# Varying a minibinder against a DUF1488 protein

The target is a DUF1488 domain-containing protein from Oxalobacteraceae.

Target sequence: MSRTLQPALTNDGVAFTVTVESVKHQCLVTHDAIQMLSAMKSIDDHDADMIDLFHAYEATINGVARRLVAAGVPGRPLVMRSTTFSAPHTA

Starting minibinder: MSEEELLEEIREFFSSSEEEFKRFLKFVEAFKEGKPGVFANFLKSPNGTLYLLLFHAEEPDEAFVIRIDEEEMRIIQELFEIVLNQ

Structure prediction before any mutation:
Amino acid sequence: MSRTLQPALTNDGVAFTVTVESVKHQCLVTHDAIQMLSAMKSIDDHDADMIDLFHAYEATINGVARRLVAAGVPGRPLVMRSTTFSAPHTA
Amino acid sequence: MSEEELLEEIREFFSSSEEEFKRFLKFVEAFKEGKPGVFANFLKSPNGTLYLLLFHAEEPDEAFVIRIDEEEMRIIQELFEIVLNQ
Repeated sequence: MSRTLQPALTNDGVAFTVTVESVKHQCLVTHDAIQMLSAMKSIDDHDADMIDLFHAYEATINGVARRLVAAGVPGRPLVMRSTTFSAPHTA
Repeated sequence: MSEEELLEEIREFFSSSEEEFKRFLKFVEAFKEGKPGVFANFLKSPNGTLYLLLFHAEEPDEAFVIRIDEEEMRIIQELFEIVLNQ
């Protein structure tokens, strides 16, 4: 079973890994977080496959995940929620 | 406080890294210009540590994360209220 090598859809979102300083870190990006990213790019997420959306934003997701890991944000998995990608807009 | 006064206080958060302060300022300018795809968030870890995350969706390797405390968060929030309500 290749659980550590592929992004995988789960009930909570898409599971993936990033490597920082030669150490693999388990991460999870939630469904809501991916949908927040798709709204920023004006992609219709009504019927979109979550794995396809993950791949569309994979560079952003991985880049932010690596920076969170490097900053010492804890979590096993490290969870990235919609609030991770929210706009700095007034309520 | 004025934007200028807030930025002077925020400069102190980055006293050990002038480069990081310059990166923070680039995000502030992007917010002022209303650029799409620029985001800020305050994150709290399970152990209670606070972080500021800034990122630009088109430049993911330029994501910026720093550890902050409650006072620093309040000052940064005040700056963003001014910048976003212009």

All structures and changes in binding here are predictions rather than measurements.

## 1. Position 77

The starting design, our current lead, has no dependable placement on the target, so its contacts are unknown. Does Q to R at position 77, in the binder's third helix, impair predicted binding?

No, it stays about level. The variant also lacks a clear placement, and the lead stands.

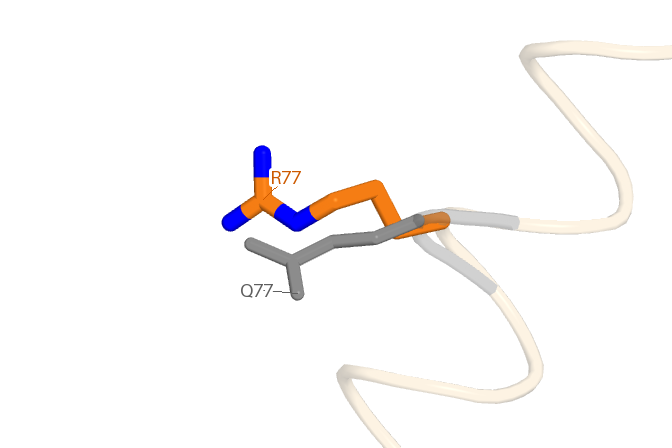
Q to R at position 77, with no target residue near enough to draw; close-ups show old side chains in gray, new ones in orange and target residues in blue. Only one of the repeated predictions is pictured each time, with dashes for its possible hydrogen bonds; the text counts only contacts that most of the models share.

## 2. Positions 55 and 58

This variant combines F to M at position 55, in the second strand, with E to S at position 58, in a loop. Neither has known contacts. Is predicted affinity enhanced over the current lead?

No, it is diminished, and both are dropped. An aromatic ring and a negative charge go together, and without a reliable complex neither loss can be singled out.

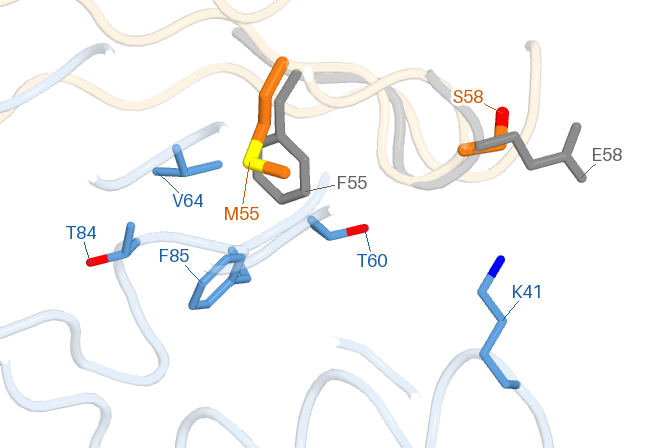
F to M at position 55 and E to S at position 58, with target K41, T60, V64, T84 and F85.

## 3. Position 84

What's the verdict on L to V at position 84, a third-helix residue with no established partner?

Neutral: predicted binding is essentially unchanged. The shorter side chain leaves the binder's placement uncertain, so L84 stays.

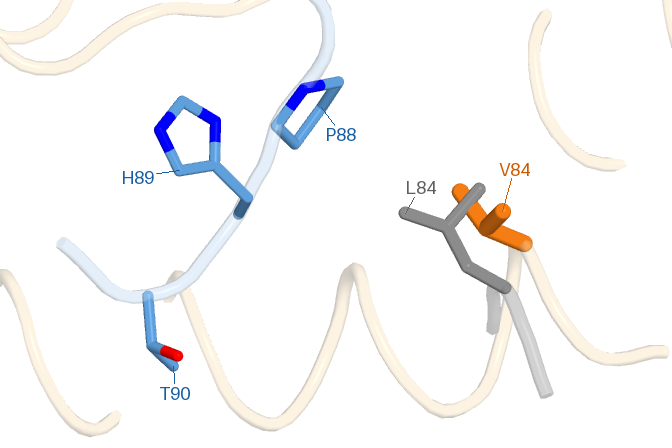
L to V at position 84, with target P88, H89 and T90.

## 4. Positions 39 and 41

Are F to M at position 39 and N to L at position 41, first-strand sites with unknown contacts, neutral as a pair?

No, they are predicted to be detrimental and are set aside. Leucine lacks asparagine's hydrogen-bonding side chain, but this poorly defined complex cannot show whether that is the cause.

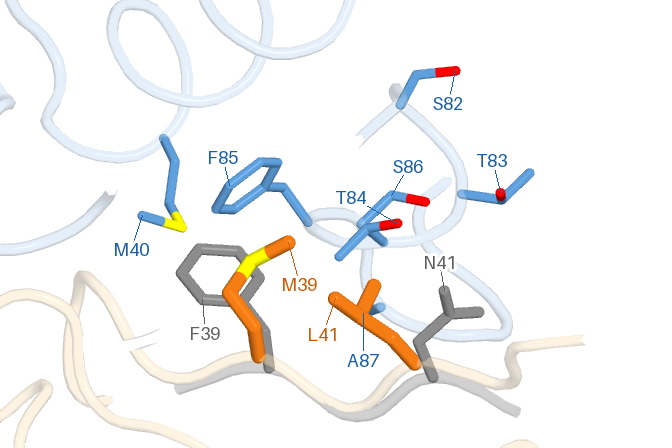
F to M at position 39 and N to L at position 41, with target M40 and the stretch from S82 to A87.

## 5. Positions 23, 38 and 63

Take R to L at position 23 (second helix), V to W at position 38 (first strand) and A to V at position 63 (a loop), all without known partners. Should you prioritize this variant?

There is no particular reason to, since predicted binding is similar. The added hydrophobicity yields no definite interface, and the lead remains.

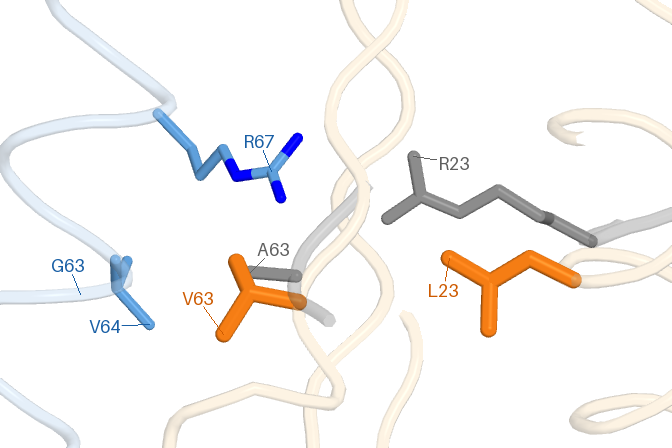
R to L at position 23 and A to V at position 63, with target G63, V64 and R67.

## 6. Position 44

Binder K44, in the first strand, has no assignable contacts. How does K to E at position 44 affect recognition of the target?

Predicted recognition looks much the same. Reversing the charge leaves the docking unresolved, so K44 is retained.

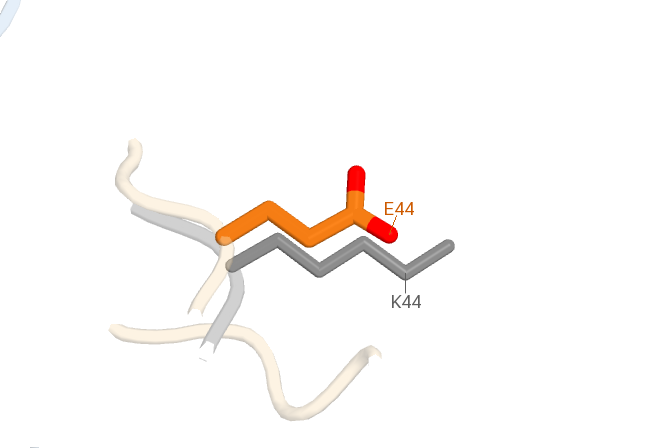
K to E at position 44, with no target residue in drawing range.

## 7. Position 15

Does S to K at position 15, a loop site with no known partner, impair binding?

No, modelled binding is left as it was. The extra positive charge brings no clear placement and is not carried forward.

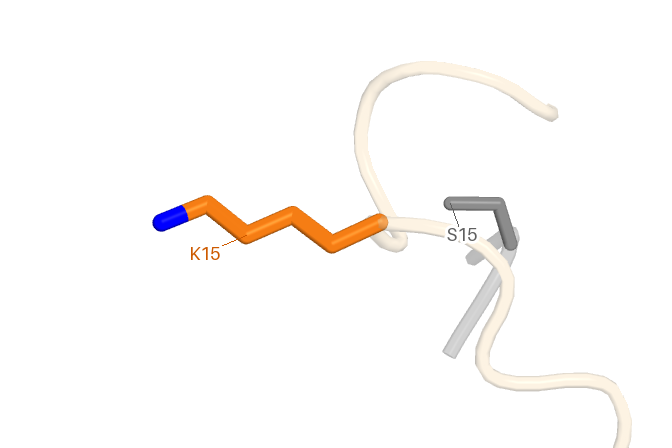
S to K at position 15, with no target residue nearby.

## 8. Positions 40 and 57

Next come A to V at position 40, in the first strand, and A to Q at position 57, in a loop. Neither alanine has established contacts. Does the variant show enhanced affinity?

No, predicted affinity is comparable, and the lead stands. An interface does appear, however: binder V40 rests on target P88, while binder Q57 lies against target K41 and makes a backbone hydrogen bond with target T60.

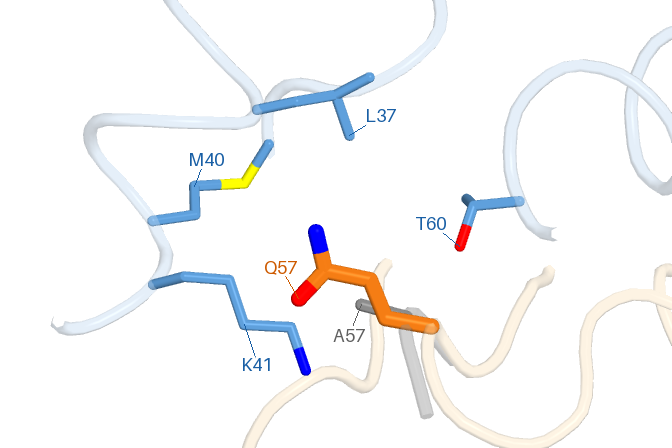
A to Q at position 57, with target L37, M40, K41 and T60.

## 9. Positions 39, 57 and 84

What's the verdict on F to M at position 39, A to M at position 57 and L to V at position 84, where the lead still offers no reliable contacts?

Favourable: predicted binding improves, and this becomes the current lead. Binder M39 meets target M40, S86 and A87. Binder M57 nestles against target L37, M40, K41 and Y57, with a backbone hydrogen bond to target T60. Binder V84 only grazes target H89.

Flexible, nonpolar methionines plausibly suit the surface around target M40. Still, neither is tested alone, and V84 by itself made little difference in variant 3, so the credit belongs to the combination.

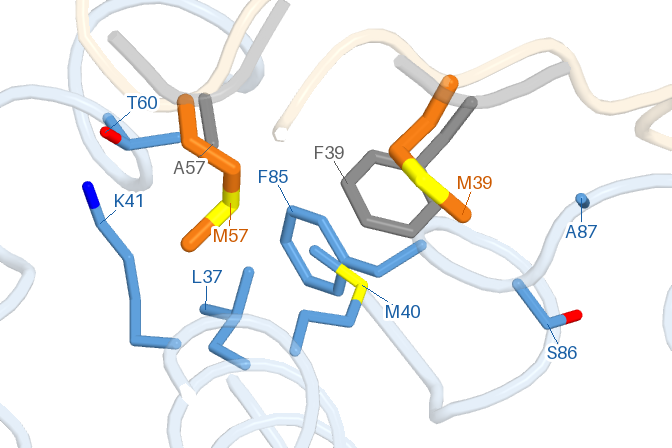
F to M at position 39 and A to M at position 57, with target L37, M40, K41, T60 and F85 to A87.

## 10. Position 31

Binder F31, in the second helix, makes no lasting contact with the target. Is F to I at position 31 a neutral change?

No, it is predicted to be beneficial and joins the lead. I31 also stays off the target, but contacts shift elsewhere. Binder P60 settles against target T60 and G63. Binder M57 leaves target M40, binder A63 leaves target V64, and the salt bridge from binder E58 to target K41 disappears. Repacking within the binder may adjust its fit, though that is an inference.

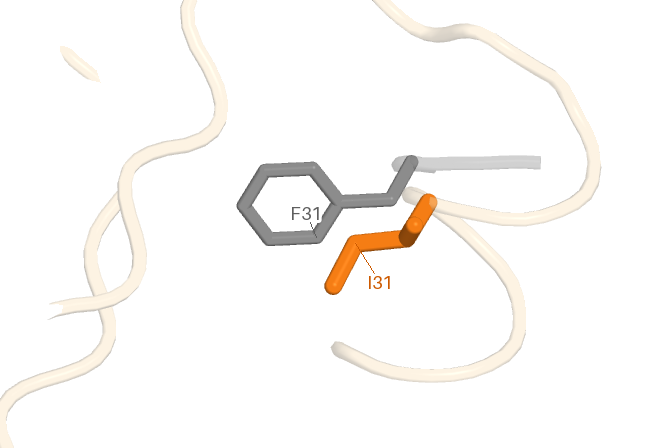
F to I at position 31, with no target residue close enough to show.

## 11. Positions 45 and 77

Binder S45, in the first strand, sits against target P74, while binder Q77 has no persistent partner. Should you prioritize S to A at position 45 with Q to R at position 77?

Yes: predicted binding rises, and both enter the lead. A45 keeps the contact with target P74, and R77 finds no firm partner. A methyl group may suit the nonpolar proline ring better than a hydroxyl does. But the earlier test of R77 alone used a poorly placed binder, so it cannot separate the two effects here.

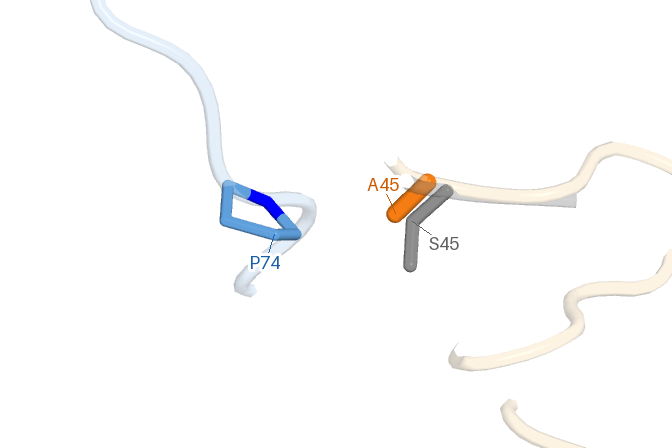
S to A at position 45, with target P74.

## 12. Position 51

Binder Y51, in the second strand, leans on target V73. What does Y to W at position 51 do for recognition?

Predicted recognition improves, and W51 is adopted. It spreads across target A71, G72, V73 and P74, and binder N47 now also reaches target P74. The broader ring probably covers this small-sided, largely nonpolar turn more fully than tyrosine can.

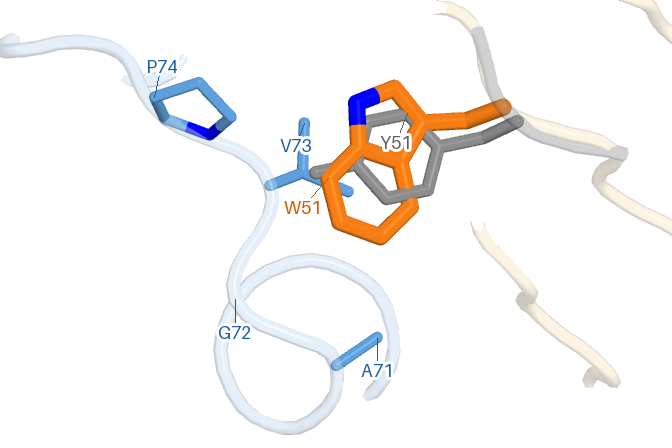
Y to W at position 51, with target A71, G72, V73 and P74.

## 13. Positions 64 and 81

Binder F64 (third strand) and E81 (third helix) have no sustained target contacts. Does F to L at position 64 with E to R at position 81 impair binding?

No, predicted binding remains intact. Neither replacement engages the target, which may explain the tolerance. The lead is unchanged.

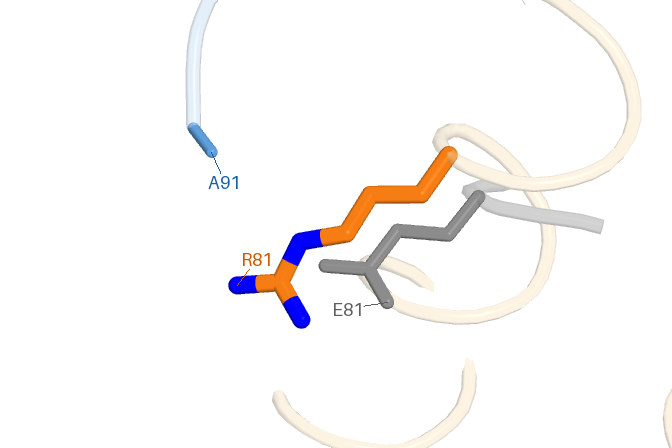
E to R at position 81, with target A91.

## 14. Position 69

Does D to T at position 69, a loop site without a regular target partner, enhance affinity?

No, computed affinity is comparable. T69 likewise stays off the target, so the charge seems unimportant here. The lead keeps D69.

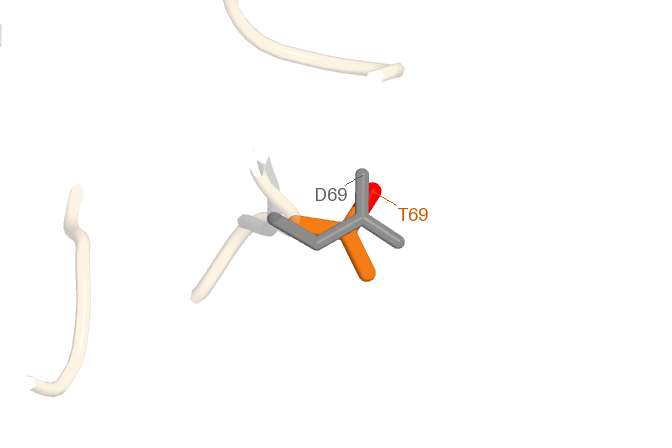
D to T at position 69, with no target residue within range.

## 15. Position 55

Binder F55 now presses against target V64 and F85. What's the verdict on F to M at position 55, this time alone?

Unfavourable, with much weaker predicted binding, so F55 stays. M55 holds on to target V64 but loses target F85. Binder M39 picks up target F85, and binder M57 trades its packing against target T60 for target M40, without making up the loss. A rigid aromatic ring seems to fill this site in a way methionine cannot, which also fits variant 2.

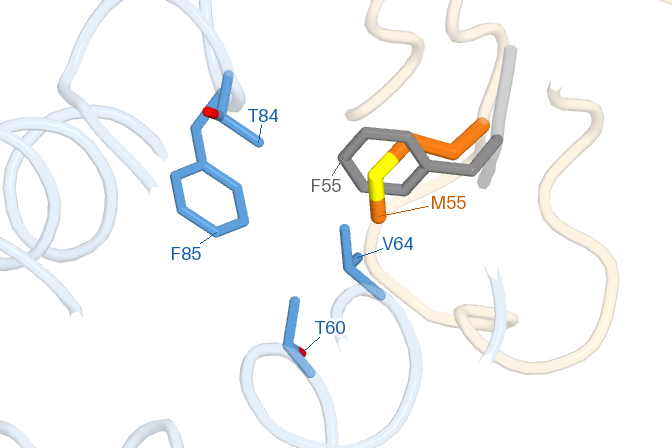
F to M at position 55, with target T60, V64, T84 and F85.

## 16. Positions 20, 27 and 61

Binder E20 and F27, in the second helix, have no stable target contacts, while loop residue D61 forms a salt bridge with target R66. Are E to D at position 20, F to Y at position 27 and D to E at position 61 neutral together?

Yes, neutral in the prediction, and none is kept. D20 and Y27 remain off the target. Binder E61 preserves the bridge and also touches target G63, suggesting that either acid can serve.

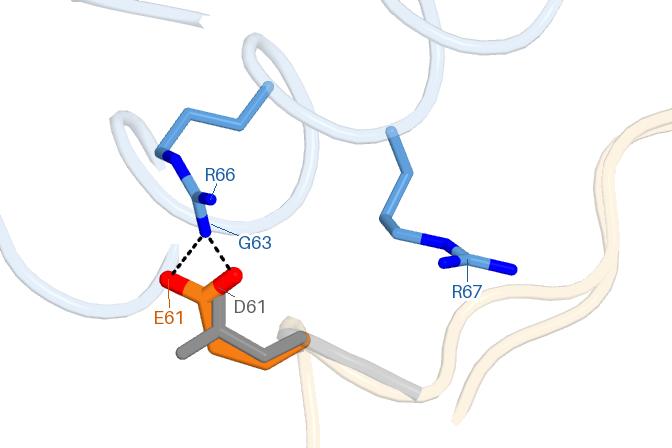
D to E at position 61, with target G63, R66 and R67.

## 17. Positions 49 and 61

Binder T49, in the second strand, just brushes target P74, and binder D61 pairs with target R66. Should you prioritize T to S at position 49 with D to E at position 61?

Not especially: expected binding barely moves, and the lead holds. S49 remains peripheral to target P74. Binder E61 again keeps the bridge and reaches target G63, with no evident reward for its extra length.

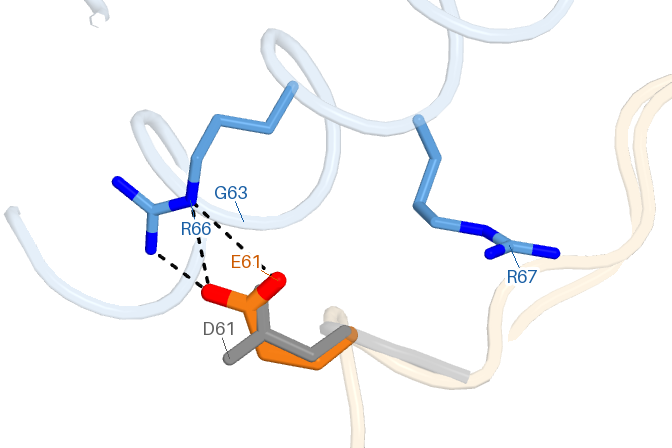
D to E at position 61, shown with target G63, R66 and R67.

## 18. Position 23

Binder R23 lies close to the similarly charged target R67. How does R to K at position 23 affect recognition?

Modelled recognition looks essentially the same, so R23 stays. K23 no longer sits steadily beside target R67, and binder L53 gains contact with target L68. Any repulsion may be minor, although lysine is still positive.

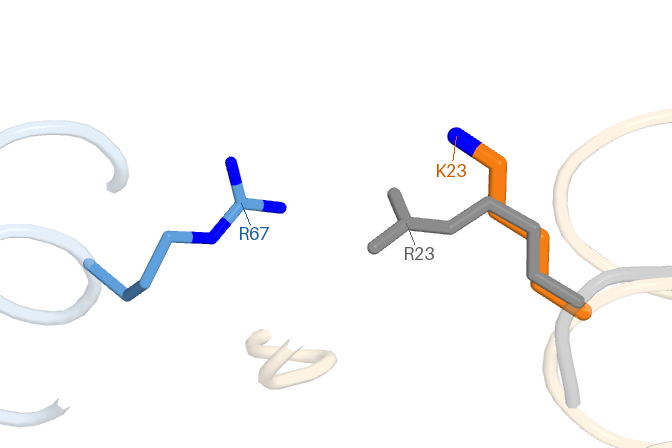
R to K at position 23, with target R67.

## 19. Positions 39, 60 and 77

Binder M39 contacts target M40 and S86, binder P60 sits in a loop against target T60 and G63, and binder R77 skims target A91. Do M to H at position 39, P to Y at position 60 and R to E at position 77 impair binding?

Yes, predicted binding is severely impaired, and the variant is discarded. Binder H39 retains only target M40, binder Y60 shifts to target A59 and T60, and binder E77 grazes target H89. Binder A40, N41 and M57 lose their packing against target P88, T83 and T60, respectively.

New contacts fail to compensate: binder N41 hydrogen-bonds to the backbone of target A87, binder F55 meets target M40, and binder E58 forms a salt bridge with target K41. A more polar residue at 39 or the loss of proline's rigidity could disturb the fit, but no substitution is isolated.

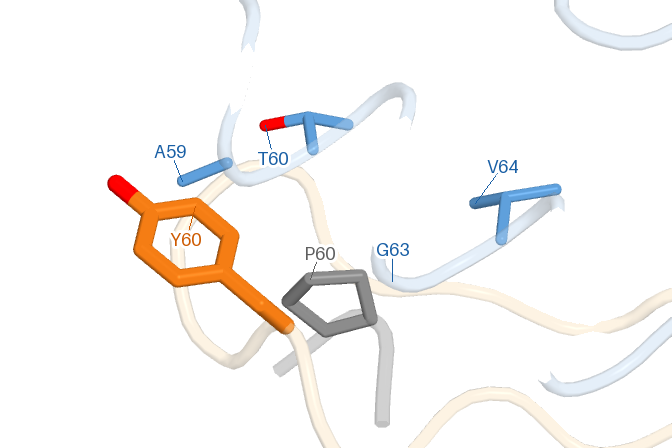
P to Y at position 60, with target A59, T60, G63 and V64.

## What the predictions favor

The best design is variant 12, which carries I31, M39, A45, W51, M57, R77 and V84. It has a confidently modelled interface and far better predicted binding than the start.

Final sequence: MSEEELLEEIREFFSSSEEEFKRFLKFVEAIKEGKPGVMANFLKAPNGTLWLLLFHMEEPDEAFVIRIDEEEMRIIRELFEIVVNQ

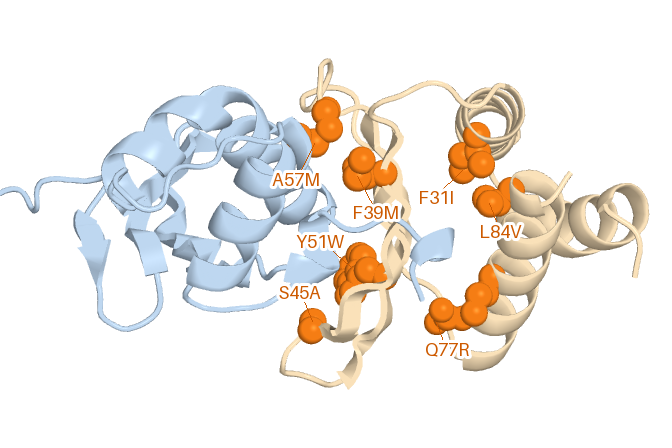
The final complex, with the target in pale blue, the binder in pale orange and side chains that differ from the start as orange spheres.

The predictions favor a mostly nonpolar binder sheet. The clearest preferences are aromatic: phenylalanine at 55 against target V64 and F85, and tryptophan at 51 across target A71 to P74. Binder L43, L53 and V65 extend that surface over target T84, V64 and L68, though none is varied.

With less certainty, they favor methionines at 39 and 57, against target M40 and L37 respectively, alanine at 45 beside target P74, and proline at 60 against target T60 and G63. Isoleucine at 31 appears to help indirectly.

Polar contacts complete the modelled interface. Binder N41 hydrogen-bonds with target T84 and S86, binder M57 and A63 make backbone hydrogen bonds with target T60 and R67, and either acid at 61 pairs with target R66.

The predictions argue against methionine at 55, against combining H39, Y60 and E77, and more tentatively against leucine at 41. Charge changes away from the interface mostly offer little.